Substitutions in a minibinder against a Bradyrhizobium DUF4142 protein

The starting design is a 93-residue, three-helix minibinder set against a DUF4142 domain-containing protein from Bradyrhizobium. All structures and effects on binding here come from computation, not from laboratory measurement.

Target sequence: MTIAGASAAPQGKASKHDQHFLVEAIQGDLSEVKVGQLAQQKAQSDQAKQFGKMLEQDHSDNLNQAQQLADAQGVQAPSEPNSEQKAIYDKLNGLPARNSMPPSRVAW

Starting design: MDIDEELDKYEKEFKKAKKIALKAQKKIKKILKKEGKPSPEDEKMLKKYVKFSKKEIKGMAIILIKDLLSNPDLDPEDRKKAEKLLKEFKKSM

In silico complex, binder last:
């Protein structure tokens, strides 16, 4: 049982209110990345695929930094989007795509 | 055509959201570098980021659904599902 007081909290500078806000920001980024990836998979036009790629790229960098801030503030960073965001993803993922299967076939 | 008009509409929204994301990223970097806590102004900026992130998700969803609907070979049943979902997202925005 190493509860030792030597493990001083990181210089946690965020209030409980700020901690909730960090969780929201991280979950937003997770949702953006996943929806951006989904758009790249399902979109038929190059233009729509490119918007998905931009969404993924723009929010991946911010996600990494928000996770680092959460760690520095002693906030447990969520690893998945919230339930509302998951529902949005699931609805979009249920839509058909012309190439709904990944192009991982061995021979064609 | 049909998807191009909708993409132009959302392109401005995505550019605005990107600017907000870059500002949030810079503030997070400064906080981490200084080991400081977020100020009330930092919190306000991050709240703005979260708000625009929600708008971005709905915009991307609408773009994706309209992209799908622009396919003339889309199954009638899938078209009906996509149209219903599009209506749902537009009402929630």
């Amino acid at each position: 049982m190493t509860i030792a007081g030597a493990s001083a909290a990181p210089q946690g500078k965020a209030s409980k209110h700020d901690q909730h806000f960090l969780v929201e920001a991280i979950q937003g980024d997770l949702s953006e990345v996943k929806v951006g990836q989904l758009a790249q998979q399902k979109a038929q036009s190059d233009q729509a695929k490119q918007f998905g790629k931009m969404l993924e790229q723009d929010h991946s960098d911010n996600l990494n930094q928000a996770q680092q801030l959460a760690d520095a503030q002693g906030v447990q960073a969520p690893s998945e989007p919230n339930s509302e965001q998951k529902a949005i993803y699931d609805k979009l993922n249920g839509l058909p795509a012309r190439n709904s299967m990944p192009p991982s076939r061995v021979a064609w | 055509m049909d998807i191009d008009e909708e993409l132009d509409k959302y392109e401005k929204e995505f550019k605005k959201a990107k600017k907000i994301a870059l500002k949030a990223q810079k503030k997070i970097k400064k906080i981490l570098k200084k080991e400081g806590k977020p100020s009330p102004e930092d919190e306000k900026m991050l709240k703005k980021y979260v708000k625009f992130s929600k708008k971005e998700i709905k915009g991307m969803a609408i773009i994706l659904i309209k992209d799908l609907l622009s396919n003339p070979d889309l199954d009638p049943e899938d078209r009906k599902k996509a149209e219903k979902l599009l209506k749902e997202f537009k009402k929630s925005m």

The binder's helix 1 runs along the target from F51 to L69. Helix 2 stretches from the target's F21, past E32 and V35, to its Q44–S45 loop, and helix 3 lies against the target's I88 to P96. Each mutant is made from the running best, which is initially this design.

Mutant 1. E56I and A61H both alter helix 2. E56 hydrogen-bonds to the target's H59, lies against L55 and sits near the like-charged E32, while A61 touches target L92. The pair likely makes the binder looser than the running best in the model. I56 keeps only target L55, and H61 reaches V35 as well as L92. The lost hydrogen bond or the histidine's bulk may outweigh any relief from charge repulsion.

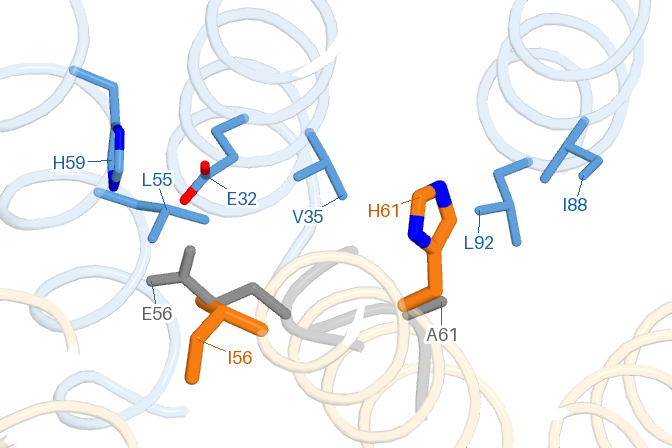
E56I and A61H near target E32, V35, L55, H59 and L92, with old side chains gray, new ones orange and target residues blue. Throughout, dashed lines are the polar contacts of just the one model drawn; the text goes by what most predictions agree on, which may be fewer bonds.

Mutant 2. D67N changes a helix 2 aspartate that touches target A43, Q44 and A48 and hydrogen-bonds to the Q44–S45 backbone and to S45 itself. It is predicted to be strongly unfavorable for binding. N67 keeps some hydrogen bonding but loses the target's S45 backbone, A43 and A48. A carboxylate accepts hydrogen bonds through both oxygens, so it probably suits this loop better than an amide.

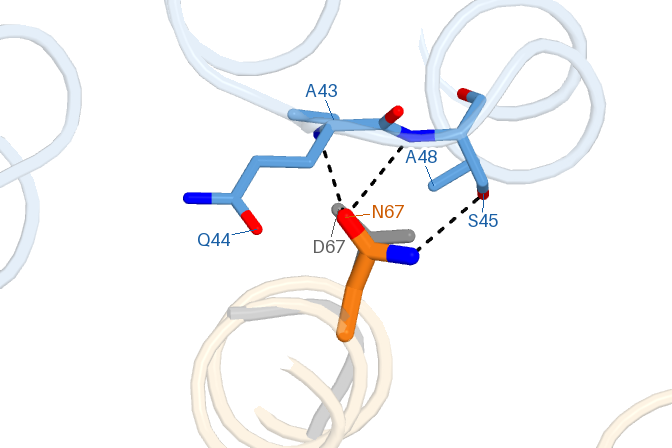
D67N beside target A43, Q44, S45 and A48.

Mutant 3. I65L replaces a helix 2 residue resting on target L92. The computed outcome for engagement of the target is essentially no change. L65 meets target L95 instead, apparently trading one hydrophobic contact for an equivalent one.

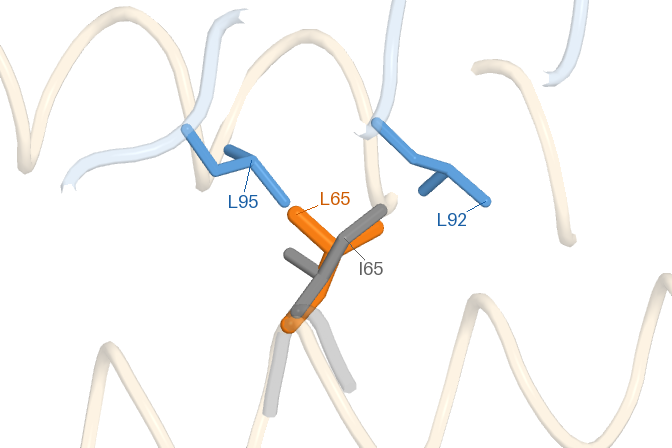
I65L with target L92 and L95.

Mutant 4. M60G removes a helix 2 side chain nestled among target V35, A39, F51 and L55. In terms of predicted binding, it makes the binder far inferior to the running best. G60 only grazes this pocket. The loss probably reflects an unfilled hydrophobic space, and glycine may also destabilize the helix.

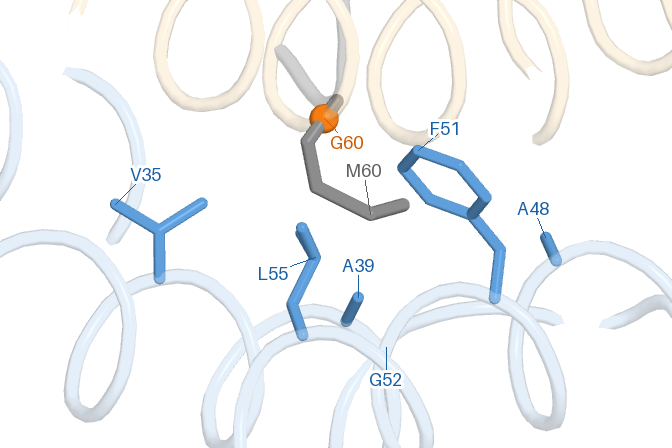
M60G among target V35, A39, F51 and L55.

Mutant 5. K29L changes a helix 1 lysine lying against target Q65. The thing to know is that it weakens the modelled interaction. L29 contacts target L69 instead, while the binder's Y49 loses contact with target D29 and its hydrogen bond to N62. Those distant losses may cost more than the new hydrophobic contact earns.

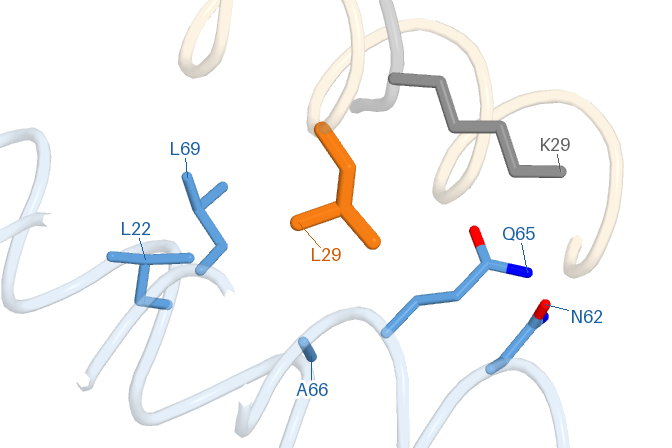
K29L near target N62, Q65 and L69, with the old binder overlaid on the new pose.

Mutant 6. L7M alters a helix 1 residue touching target Q47 and F51. The binder is expected to be neither tighter nor looser. M7 keeps both partners, suggesting that either hydrophobic side chain serves.

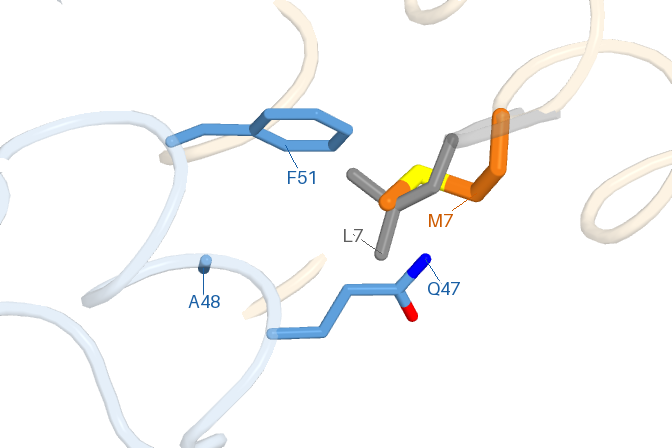
L7M beside target Q47 and F51.

Mutant 7. P38K changes a loop proline that skims target Q73, and I57R changes a helix 2 residue against target E32, V35 and I88. Together they are predicted to be unfavorable. K38 forms a salt bridge with target D18 and R57 forms one with E32, but position 57 gives up V35 and I88. The charge pairs may not repay the lost hydrophobic contact, though neither substitution is tested alone.

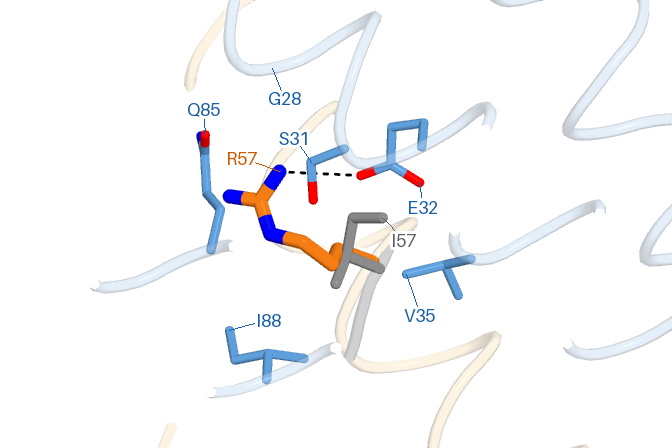
I57R near target E32, V35 and I88.

Mutant 8. F14L alters a helix 1 contact with target F51, and V50R alters a helix 2 contact with target E24 and A25. The modelled outcome for engagement is about even. L14 still meets target F51, while R50 leaves A25 and forms a salt bridge with E24. The whole pose shifts, so gains and losses may be cancelling.

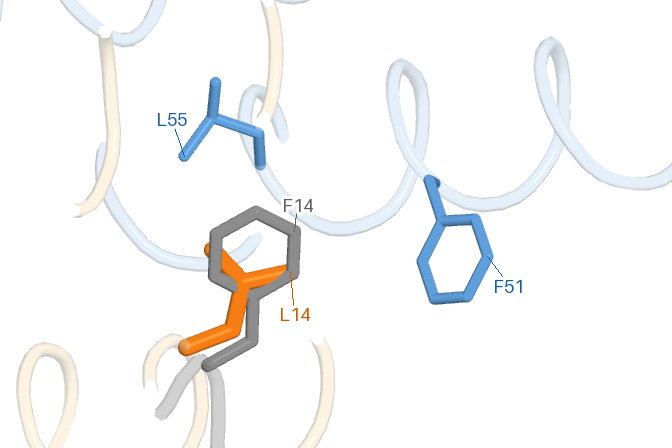
F14L with target F51 and L55.

Mutant 9. N71Y changes a residue in the loop after helix 2 that touches target Q44. For predicted binding, it makes the binder superior to the running best, and it is carried forward. Y71 lies against the same glutamine. Its ring may offer a broader surface, but the contacts alone do not explain the gain.

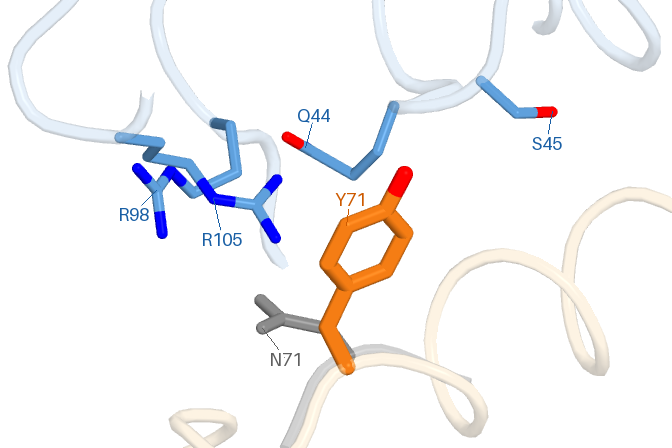
N71Y near target Q44, S45 and R98.

Mutant 10. V50I and I57L change helix 2 residues that touch target E24 and A25, and target E32, V35 and I88, respectively. The pair strengthens the computed interaction, and both join Y71 in the running best. I50 keeps its partners, L57 keeps target E32 and V35, and the binder's K54 gains a salt bridge with target E24. A better nonpolar fit is plausible, but the credit cannot be divided.

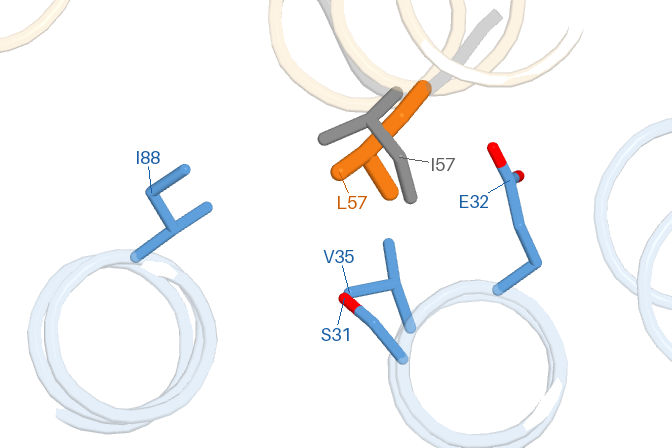
I57L near target E32, V35 and I88.

Mutant 11. Q25E changes a helix 1 glutamine resting against target N62 and Q65. It likely makes a much looser binder, according to the prediction. E25 has a backbone hydrogen bond to target N62 but loses the snug contacts and brings negative charge close to target D61. Repulsion is the probable cause.

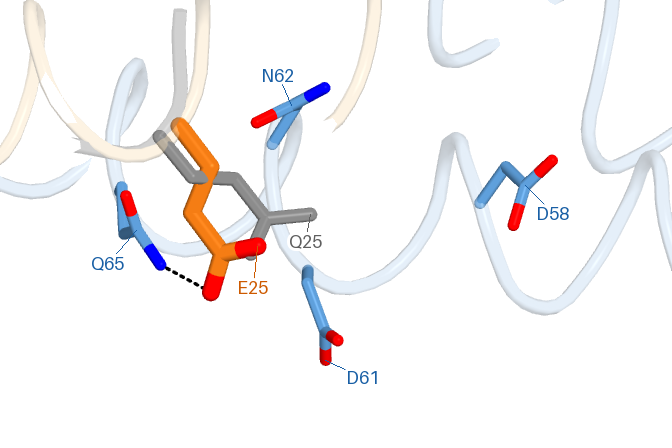
Q25E near target D58, D61, N62 and Q65.

Mutant 12. E11D and I28L both fall in helix 1, where E11 now has no consistent target partner and I28 touches target Q65 and L69. The pair is computed to be strongly unfavorable. D11 also lacks a partner, and L28 merely brushes target L69. Isoleucine's shape may matter here, although aspartate's poor helix propensity could contribute.

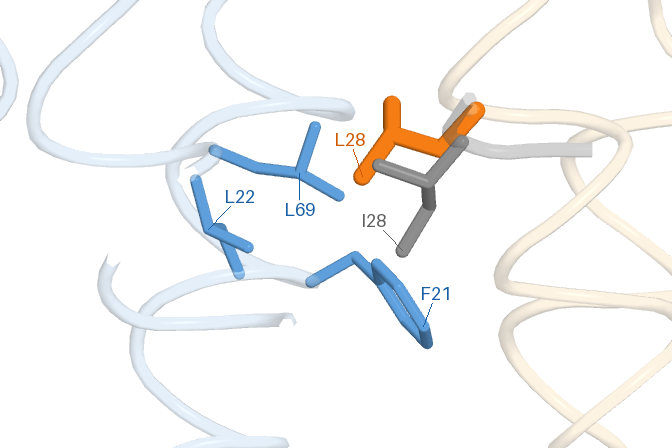
I28L near target F21, L22 and L69, with the old binder overlaid on the new pose.

Mutant 13. P38M changes the loop proline, now against target F21 and Q73, and E43R changes a helix 2 residue that also touches F21. The predicted outcome for engagement is no real change. M38 meets target D18 and F21, and R43 trades F21 for a salt bridge with D18. This edge of the interface seems to accept different arrangements.

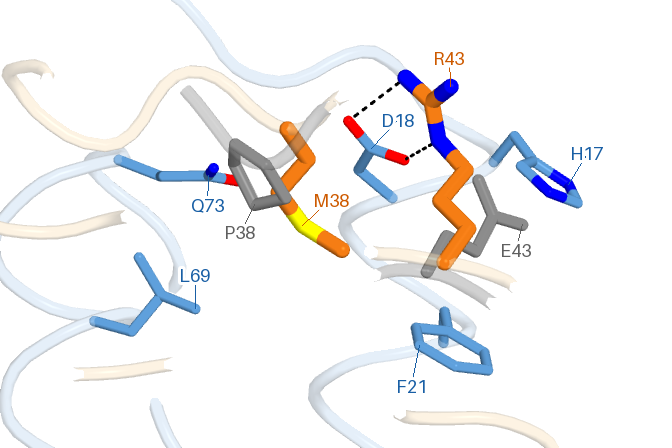
P38M and E43R near target D18, F21 and Q73.

Mutant 14. I63V shortens a helix 2 residue lying on target A48. In modelled binding, it leaves the binder inferior to the running best. V63 still reaches that alanine, but with one carbon fewer it presumably fills the space less well.

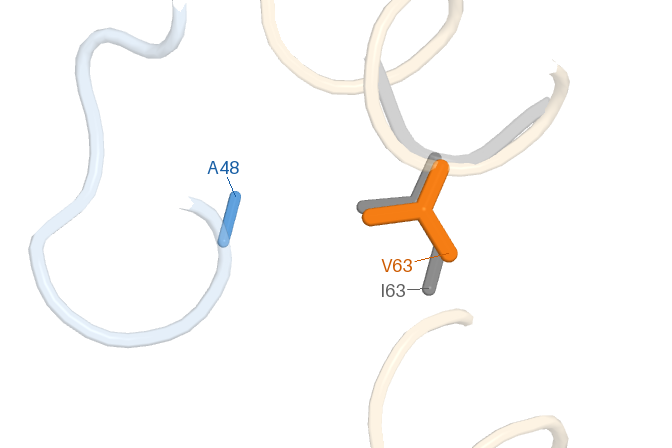
I63V beside target A48.

Mutant 15. K58L changes a helix 2 lysine with no lasting target contact, and Y71D replaces the tyrosine, which in the running best touches target Q44 and R98. The pair is expected to weaken the interaction. L58 only just reaches target I88, while D71 keeps Q44 and forms a salt bridge with R98. The binder's L7 also loses target Q47 and F51. Losing the ring may matter, as mutant 9 suggests, but K58L could share responsibility.

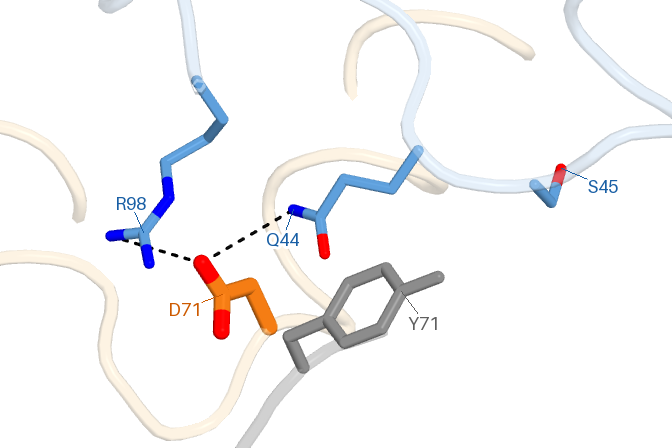
Y71D near target Q44, S45 and R98.

Mutant 16. Y10F removes the hydroxyl from a helix 1 residue with no regular target partner. The binder is predicted to be neither tighter nor looser. F10 gains target F51 as the binder's F14 loses it, so one ring seems to stand in for another.

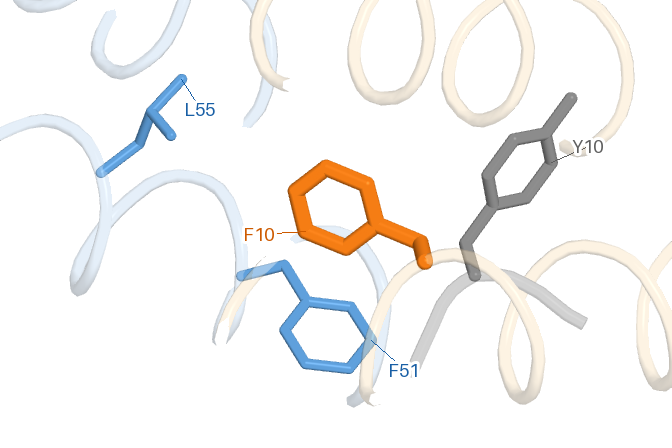
Y10F with target F51 and L55.

Mutant 17. I50H changes the helix 2 contact with target E24 and A25, and D78N changes a helix 3 contact with target P96. Together they are strongly unfavorable for computed binding. N78 keeps its partner. H50 hydrogen-bonds to the backbone of target E24 but leaves A25, and the binder's K54 loses its salt bridge. A rigid polar ring may fit poorly where isoleucine or flexible arginine is tolerated, though D78N cannot be excluded.

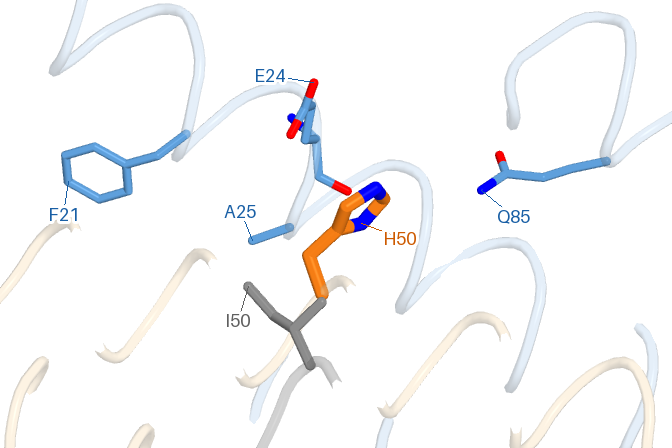
I50H near target F21, E24 and A25.

Mutant 18. I50N replaces the same isoleucine against target E24 and A25, and S53N enlarges a helix 2 serine that lightly touches target E32 and H59. The predicted outcome for engagement is a large loss. N50 hydrogen-bonds to target E24 and the backbone of F21 and A25, while N53 makes only glancing contacts. These bonds may not repay the cost of burying polar groups, and either asparagine could weaken the helix.

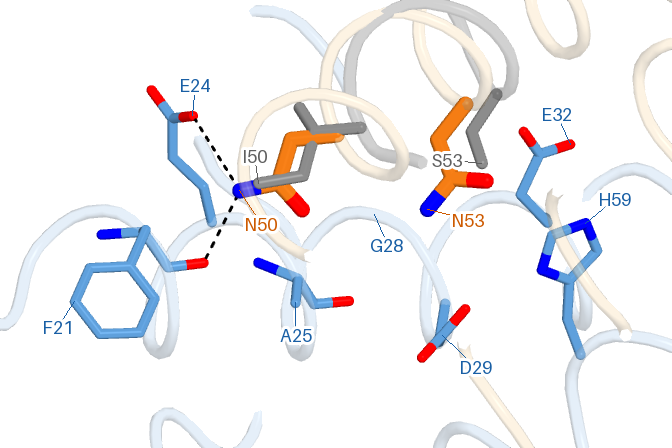
I50N and S53N near target F21, E24, A25, D29, E32 and H59.

The best design overall is mutant 10, which carries V50I, I57L and N71Y. It is predicted to bind better than the starting design, with a confidently modelled interface.

Final design: MDIDEELDKYEKEFKKAKKIALKAQKKIKKILKKEGKPSPEDEKMLKKYIKFSKKELKGMAIILIKDLLSYPDLDPEDRKKAEKLLKEFKKSM

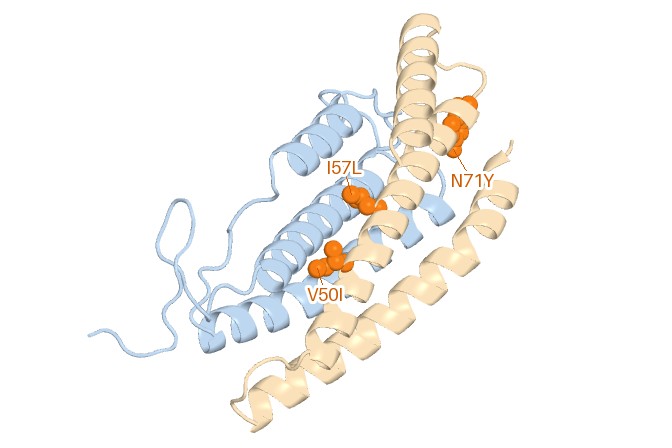
The final complex, with the target pale blue, the binder pale orange and side chains that differ from the start as orange spheres.

The predictions favor a hydrophobic face on helix 2, held by well-placed polar groups. The clearest preferences are for the binder's M60 in the target's pocket by A39, F51 and L55, and for D67 against the target's Q44–S45 loop. They also favor isoleucine at binder position 63 over target A48, tyrosine at 71 beside target Q44 and R98, and neutral glutamine at 25 near target D61. Paired substitutions support I50 with L57 and, less directly, keeping the binder's I28 and E56. Binder positions 7, 10 and 65 accept similar hydrophobic residues.

The predictions argue against shrinking the binder's nonpolar contacts at 60 and 63, neutralizing D67, placing an acid at 25 or leucine at 29, and, with less certainty, putting histidine or asparagine at 50. No mutant that gives a substituted side chain a salt bridge improves predicted binding, so on this target close nonpolar fit looks more rewarding than added charge pairs.